Mutating a minibinder against a PadR domain protein

The target is the transcription regulator PadR N-terminal domain-containing protein from the Terrabacteria group.

Target sequence: MEYCVLATIGDGEMYGLDIANGLQRRGLLTSEGTLYPLLARLRRNGLVKTSWRESSQGAPRRYYTLTESGQQSLAAFAEVWETFSASVTDTLNSTTGGTP

Starting 93-residue binder: PFLSLPEKYDAGMRREIQRKVDAKAAGKPEKIREYMRDLKHSLLLVLEDSRNGEISDEKLQRFFDSLSSGPVSDDPAAKEAKRLFVEILRKLQ

Computed backbone of the complex, before any changes:
């Protein structure tokens, strides 16, 4: 879940509700209640940084960006995932009689 | 109208806040529901920081003051959402 949040933020700056909406659209978030402690942990661990911005439309808004550590952590995960998914694909192709 | 800090914030209070906000927003126009979801999101994040000792009581109180005395929206939906949200917070004291 943490890496899904980091990937959703990416190289941009995202308002917290937009993060939740992005995850929900992808079927990665079933309850908003699980997101709040996760975002706090990511900030505490130095993987994201935040700012509060006032809004003329009501709520103070919290914006998130990846730190350098957050970007490195996401990149490391993506590399591991790419290797793992490639191995699974090779296995499935061998089982189904895939071409060499 | 002043907002005060919850005396105790834990997982039970987080669920109570979510339940009360979701119940109050139910049946409201979509724009009001979106604003209330915004306010809920912001509050729960700042309360998580407070529970972890990552925000001072003074800064937390400034956040609550911003909710009650921040910029006045011309959007009726934003005004109503903020009013409903502040009402919920006062009942949690």

Nothing here is measured in a lab, so every structure and every effect is a computational prediction.

Design 1. Variant K82R on the binder has a predicted affinity about matching that of the parent sequence, here the starting binder. The mutation keeps a positive charge in helix 5. Neither version settles into a reliable position on the target, so there are no contacts to compare, and the mutation is not kept.

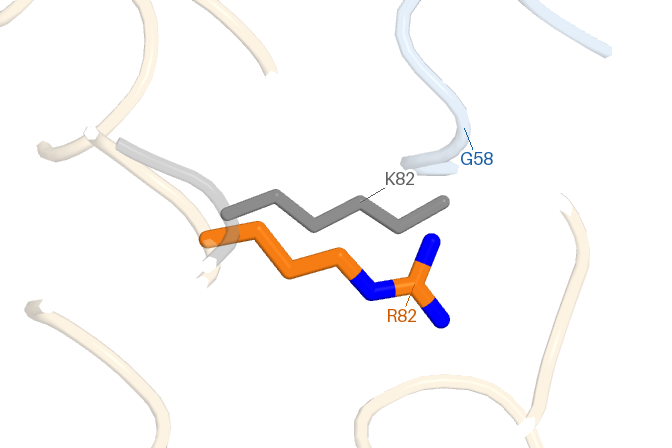
K82R near target Gly58, with the old side chain gray, the new one orange and target residues blue. Dashes in these pictures mark polar contacts in a single prediction; a bond that most other predictions lack is treated as absent in the text.

Design 2. In our computational screen, D38S, H41K and D49L together are predicted to weaken binding. They remove two acids from binder helix 3 and add a lysine, making it more positive. The placement stays uncertain and the three effects cannot be separated. All three are dropped.

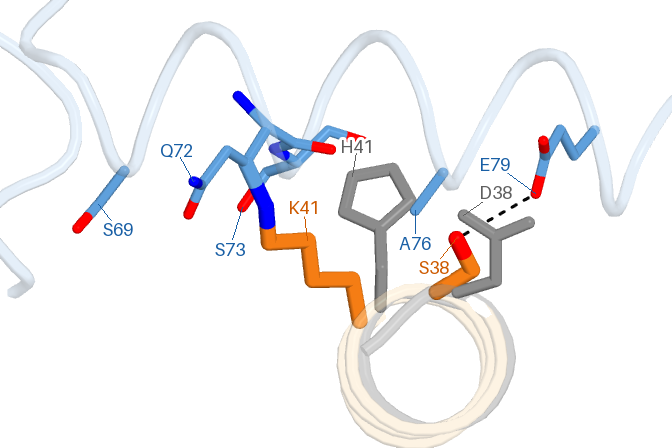
H41K and D38S, with the old binder laid onto the new pose, near target Ser69, Gln72, Ser73, Ala76 and Glu79.

Design 3. Per the run, L39F appears neutral for predicted binding. An aromatic ring replaces a branched hydrophobic side chain in helix 3, but the binder still has no well-defined place on the target. The parent sequence is unchanged.

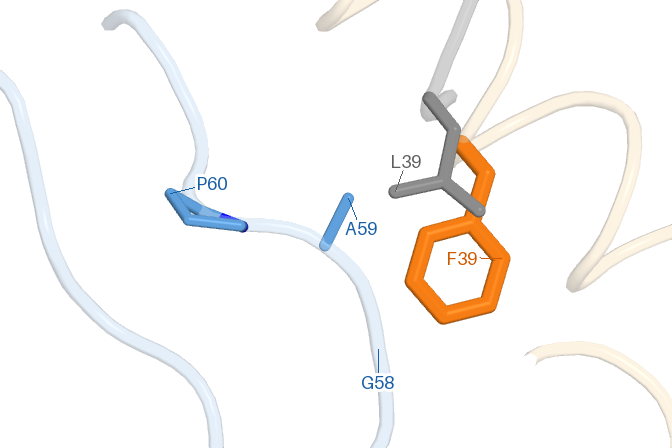
L39F with target Gly58, Ala59 and Pro60.

Design 4. Variant D49K has lower predicted affinity than the parent sequence. It reverses a charge in helix 3. This is the second loss involving binder Asp49, which hints that the acid is useful, although no dependable contacts show why. Asp49 stays.

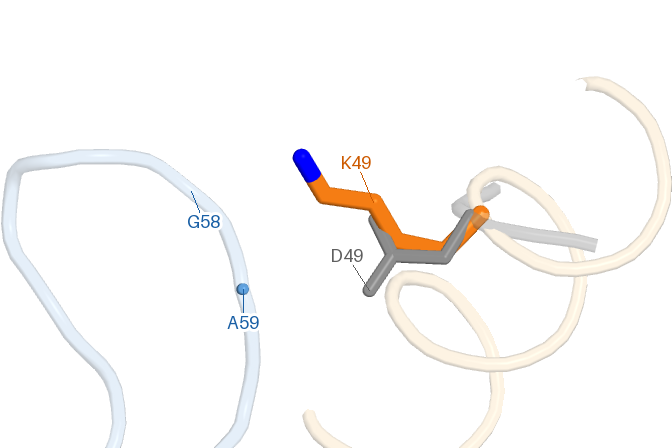
D49K, with the old binder laid onto the new pose, near target Gly58 and Ala59.

Design 5. R37Y is predicted to weaken binding in the screen. A flexible, positive side chain in helix 3 becomes a neutral aromatic one that cannot form a salt bridge. With both complexes uncertain, the loss cannot be traced to a target residue. Arg37 stays.

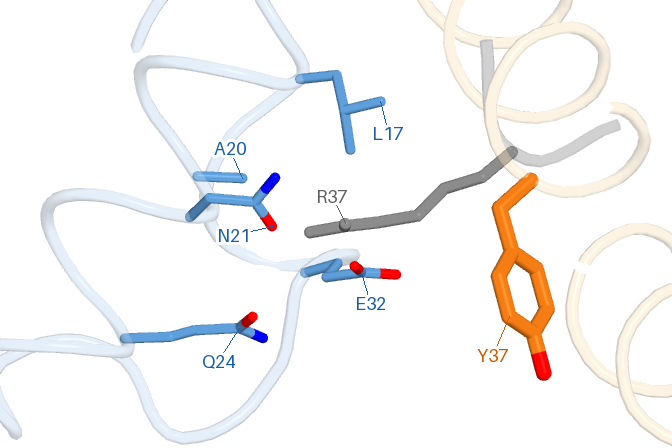
R37Y with target Leu17, Ala20, Asn21, Gln24 and Glu32.

Design 6. The pair S42P and E48T appears to compromise predicted binding. Both lie in helix 3, where proline would remove a backbone hydrogen bond donor and threonine is a poorer helix former than glutamate. A disturbed helix is a plausible cause, but the binding mode is unresolved. Neither is kept.

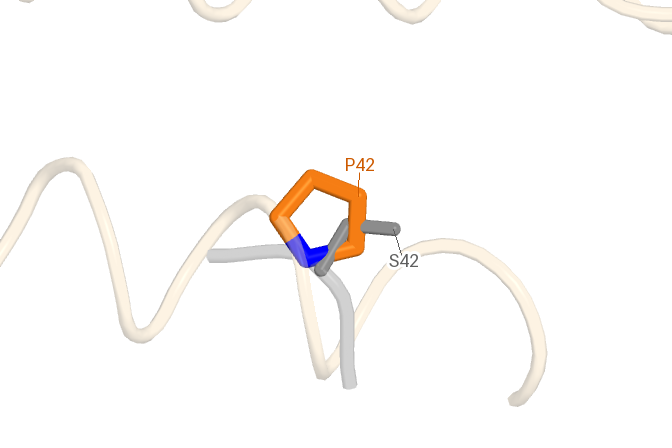
S42P, with the old binder laid onto the new pose and no target residue close enough to draw.

Design 7. For variant D38V, predicted affinity falls relative to the parent sequence. Valine offers neither charge nor side-chain hydrogen bonding, and its branching suits helix 3 poorly. Either could matter, and the model gives no firm contacts to decide between them. Asp38 stays.

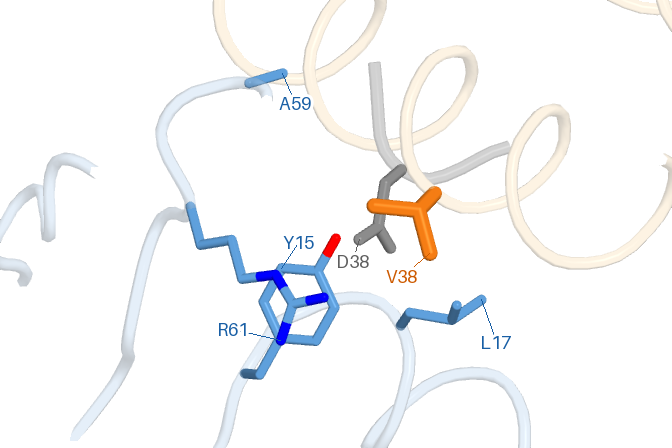
D38V with target Tyr15, Leu17, Ala59 and Arg61.

Design 8. The screen predicts that S42G with L45N leaves binding about unchanged. Helix 3 loses a hydroxyl at position 42 and trades a hydrophobic side chain for a short, neutral amide at 45. The binder remains without a trustworthy placement, and the pair is set aside.

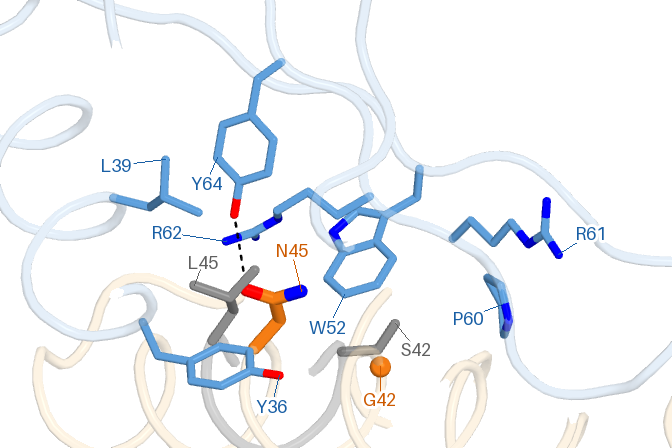
L45N and S42G with target Tyr36, Leu39, Trp52, Pro60, Arg61, Arg62 and Tyr64.

Design 9. Together, R37H, E48A and E54P appear to compromise predicted binding. They strip two charged side chains from helix 3 and put a rigid proline in the following loop. The complex is too uncertain to assign blame, though replacing binder Arg37 again accompanies a loss. None is kept.

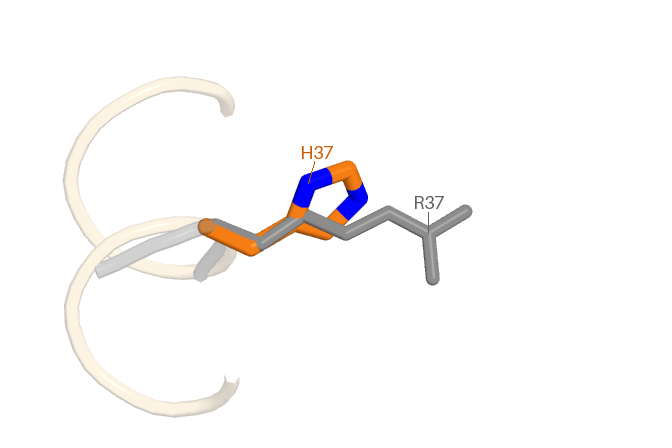
R37H, with the old binder laid onto the new pose and no target residue close enough to draw.

Design 10. The variant carrying S42L, D49Y and K82H has reduced predicted affinity. Two small polar residues in helix 3 become bulky, and helix 5 loses a full positive charge. No reliable interface emerges to explain the result, but it is the third loss in a design lacking binder Asp49. The starting binder remains the parent sequence.

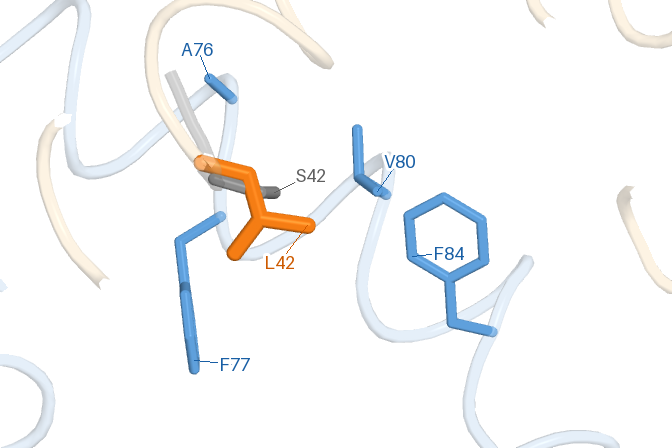
S42L, with the old binder laid onto the new pose, near target Ala76, Phe77, Val80 and Phe84.

Design 11. In the screen, L45E is predicted to strengthen binding, and the binder now takes up a well-defined position. The new glutamate in helix 3 lies against target Tyr36, Arg62 and Tyr64, forming a salt bridge with Arg62 and a hydrogen bond with Tyr64. Leucine can make neither bond, and the asparagine of design 8 is shorter and uncharged. The site therefore seems to reward an acid with enough reach. L45E enters the parent sequence.

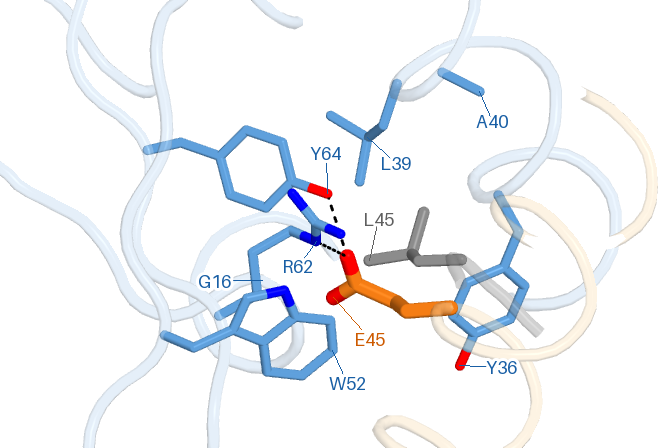
L45E with target Gly16, Tyr36, Leu39, Ala40, Trp52, Arg62 and Tyr64.

Design 12. Per the run, L39F with H41F appears to boost predicted binding. In helix 3, binder Leu39 only grazes target Ala59, whereas Phe39 rests on both Gly58 and Ala59, small residues that leave the loop backbone open to a flat ring. Binder His41 lies against target Tyr15, Gly16, Leu17 and Tyr36, hydrogen bonding to Tyr36 and the Leu17 backbone. Phe41 gives up those bonds and nestles against Gly16, Leu17, Leu35 and Tyr36.

Better nonpolar packing probably outweighs the lost bonds, but neither mutation can take sole credit. L39F was neutral in design 3, but that binder had no settled interface. Both are carried forward.

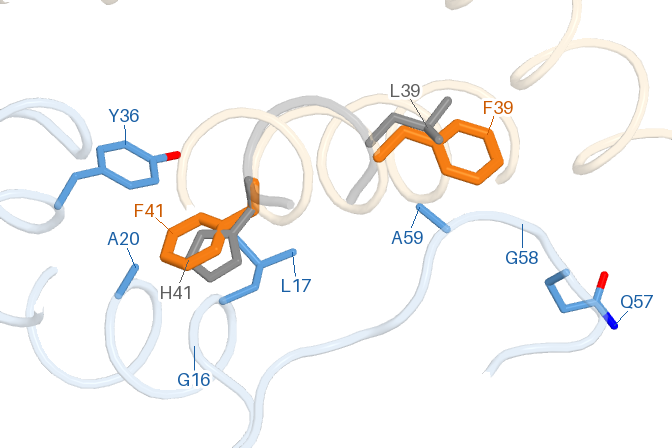
H41F and L39F with target Gly16, Leu17, Ala20, Tyr36, Gln57, Gly58 and Ala59.

Design 13. Variant Q18L has higher predicted affinity than the parent sequence. Gln18, in binder helix 2, only brushes target Glu32, Gly33 and Tyr36, while leucine sits against Glu32, presumably along its nonpolar stem. Meanwhile binder Arg37 loses hydrogen bonds to target Asn21 and Gln24 and a salt bridge to Glu32, so the contacts do not readily explain the gain. Q18L is carried forward.

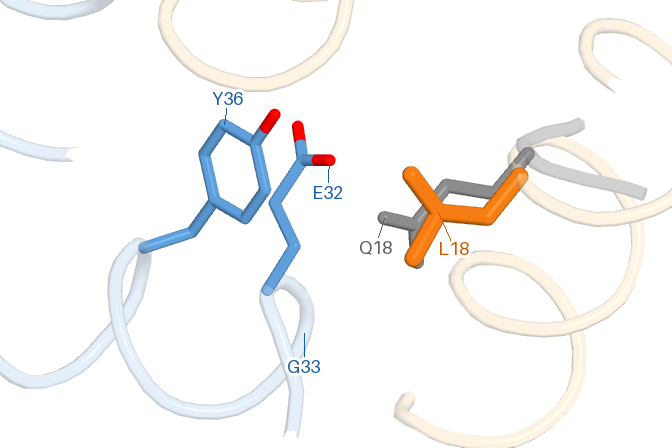
Q18L with target Glu32, Gly33 and Tyr36.

Design 14. The screen predicts that D38S leaves binding about unchanged. Binder Asp38, in helix 3, packs against and hydrogen bonds to target Tyr15, and pairs with Arg61. Serine keeps only the hydrogen bond. Elsewhere, binder Glu45 loses its salt bridge to target Arg62 and its packing against Tyr64, while binder Arg37 regains its bond to target Asn21 and binder Glu54 meets target Arg44. Given the loss with valine in design 7, hydrogen bonding may matter more than charge at position 38, though the parent sequences differ. Asp38 stays.

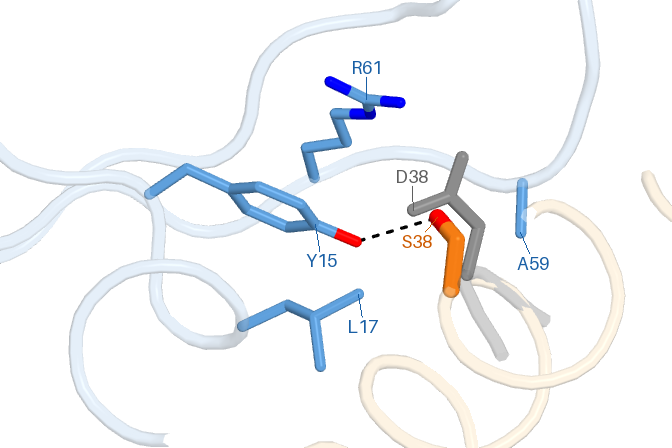
D38S with target Tyr15, Leu17, Ala59 and Arg61.

Design 15. The combination of K40R, F63L and K82R appears to boost predicted binding. In helix 3, Arg40 preserves the salt bridge that Lys40 makes with target Glu32. In helix 4, Phe63 touches target Pro60, whereas Leu63 fits against both Pro60 and Trp52. Position 82 has no persistent target contact with either side chain.

The surrounding interface also shifts. The binder's Asp38 backbone gains a hydrogen bond to target Tyr15, its Phe41 trades target Ala20 for Glu32, and its Ser66 meets target Pro60. Packing is lost between binder Leu18 and target Glu32, and between binder Tyr35 and target Gln57. The leucine's broader contact is a possible explanation, but it is not tested alone. All three enter the parent sequence.

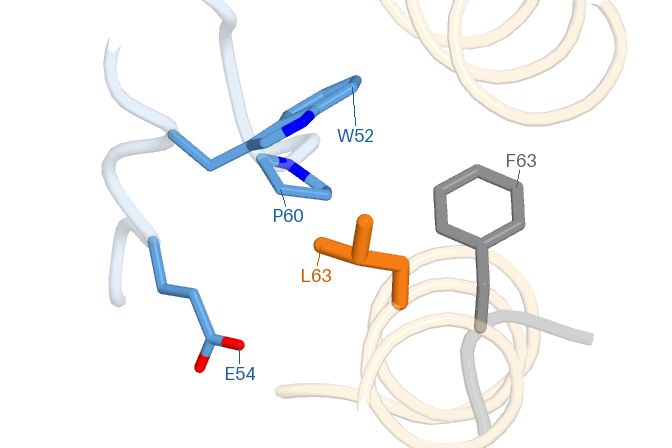
F63L with target Trp52, Glu54 and Pro60.

Design 16. For variant F39Q, predicted affinity drops sharply relative to the parent sequence. The ring that covers target Gly58 and Ala59 gives way to a flexible polar amide, and the whole binder loses its defined placement. Since both leucine and phenylalanine support a settled complex, position 39 appears to need a hydrophobic side chain. Phe39 stays.

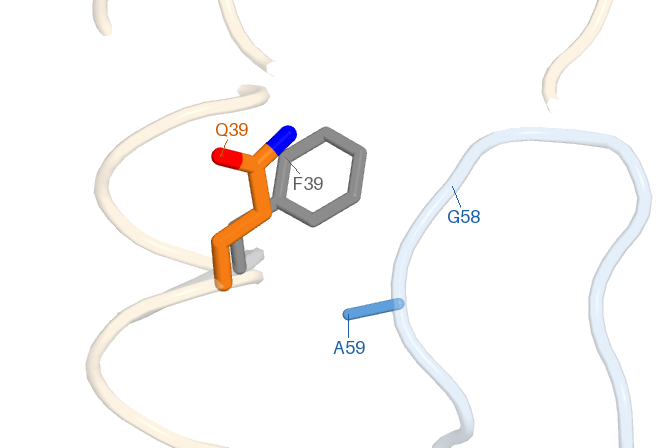
F39Q with target Gly58 and Ala59.

Design 17. In the screen, P1S is predicted to strengthen binding. Neither proline nor serine at the binder's N-terminus makes lasting contact with the target. The one gain lies elsewhere, where Arg62 of binder helix 4 now rests against target Glu54. Any effect is presumably indirect, and the contacts do not show how it arises. P1S is carried forward.

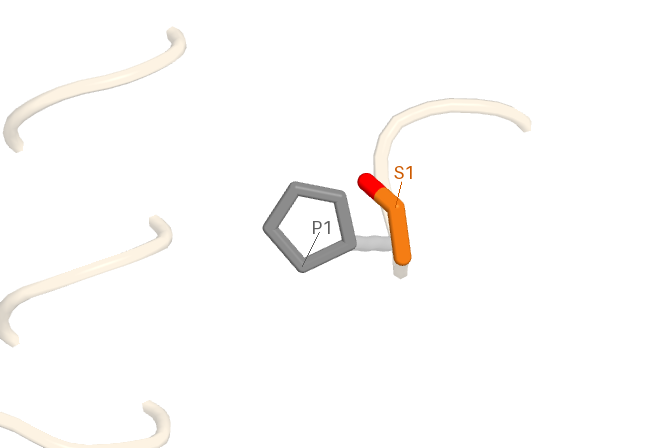
P1S, with no target residue close enough to draw.

Design 18. R40L appears to compromise predicted binding severely. Leucine cannot replace the salt bridge from binder Arg40 to target Glu32, and the model no longer places the binder reliably. Lysine and arginine both make this bridge, which suggests that the positive charge helps hold helix 3 in place on the target. Arg40 stays.

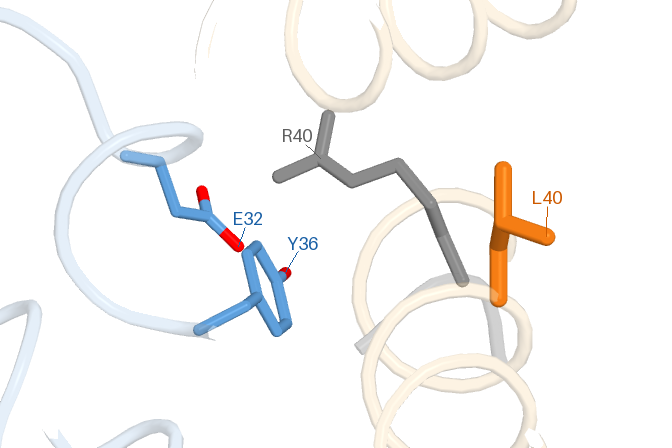
R40L, with the variant laid onto the earlier design's pose, near target Glu32 and Tyr36.

Design 19. Variant I55L has about the same predicted affinity as the parent sequence. Ile55, in the binder loop after helix 3, has no regular target contact, and leucine just reaches target Trp52. Binder Glu54 gains a salt bridge to target Arg62, and binder Leu67 meets target Ala59. However, binder Lys59 leaves target Trp52 and binder Arg62 stops packing against target Glu54. These changes may cancel out, and Ile55 stays.

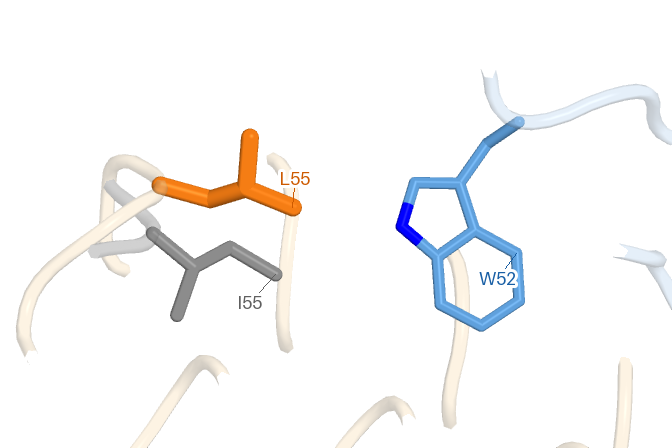
I55L with target Trp52.

The best binder overall is design 17, which carries P1S, Q18L, L39F, K40R, H41F, L45E, F63L and K82R. It has a confidently modelled interface and is predicted to bind far better than the starting binder.

Final sequence: SFLSLPEKYDAGMRREILRKVDAKAAGKPEKIREYMRDFRFSLLEVLEDSRNGEISDEKLQRLFDSLSSGPVSDDPAAKEARRLFVEILRKLQ

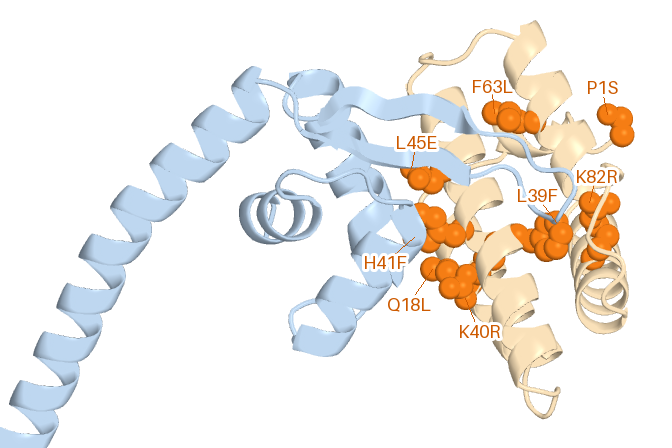
The whole final complex, with the target pale blue, the binder pale orange and side chains that differ from the start as orange spheres.

For this target, the predictions favor an interface carried by binder helix 3, with acids toward one end and bases toward the other. Position 45 calls for glutamate, which in the final model pairs with target Arg43 and Arg62, hydrogen bonds to Tyr64 and lies against Tyr36 and Trp52. Binder Asp49 pairs with the same two arginines, which may explain why every design replacing it fares worse, and binder Glu54 also reaches Arg43. At the other end, position 40 needs lysine or arginine facing target Glu32. Binder Arg37 joins that pairing and again hydrogen bonds to target Asn21.

Between these charges, the predictions favor a hydrophobic residue at 39 over target Gly58 and Ala59, and a small hydrogen-bonding residue at 38 beside target Tyr15. Phenylalanine at 41 suits the patch around target Leu17, Leu35 and Tyr36, and leucine at 63 suits Trp52 and Pro60, though both arrive alongside other mutations. Binder Ser42 adds a hydrogen bond to the target Pro60 backbone. Leu18 and Ser1 bring predicted gains but no steady contacts in the final model, so they offer weaker guidance.

The clearest changes to avoid are a polar residue such as glutamine at 39 and loss of the positive charge at 40. The predictions also disfavor replacing Arg37 or Asp49, or putting valine at 38, though that evidence comes from designs whose placement is uncertain.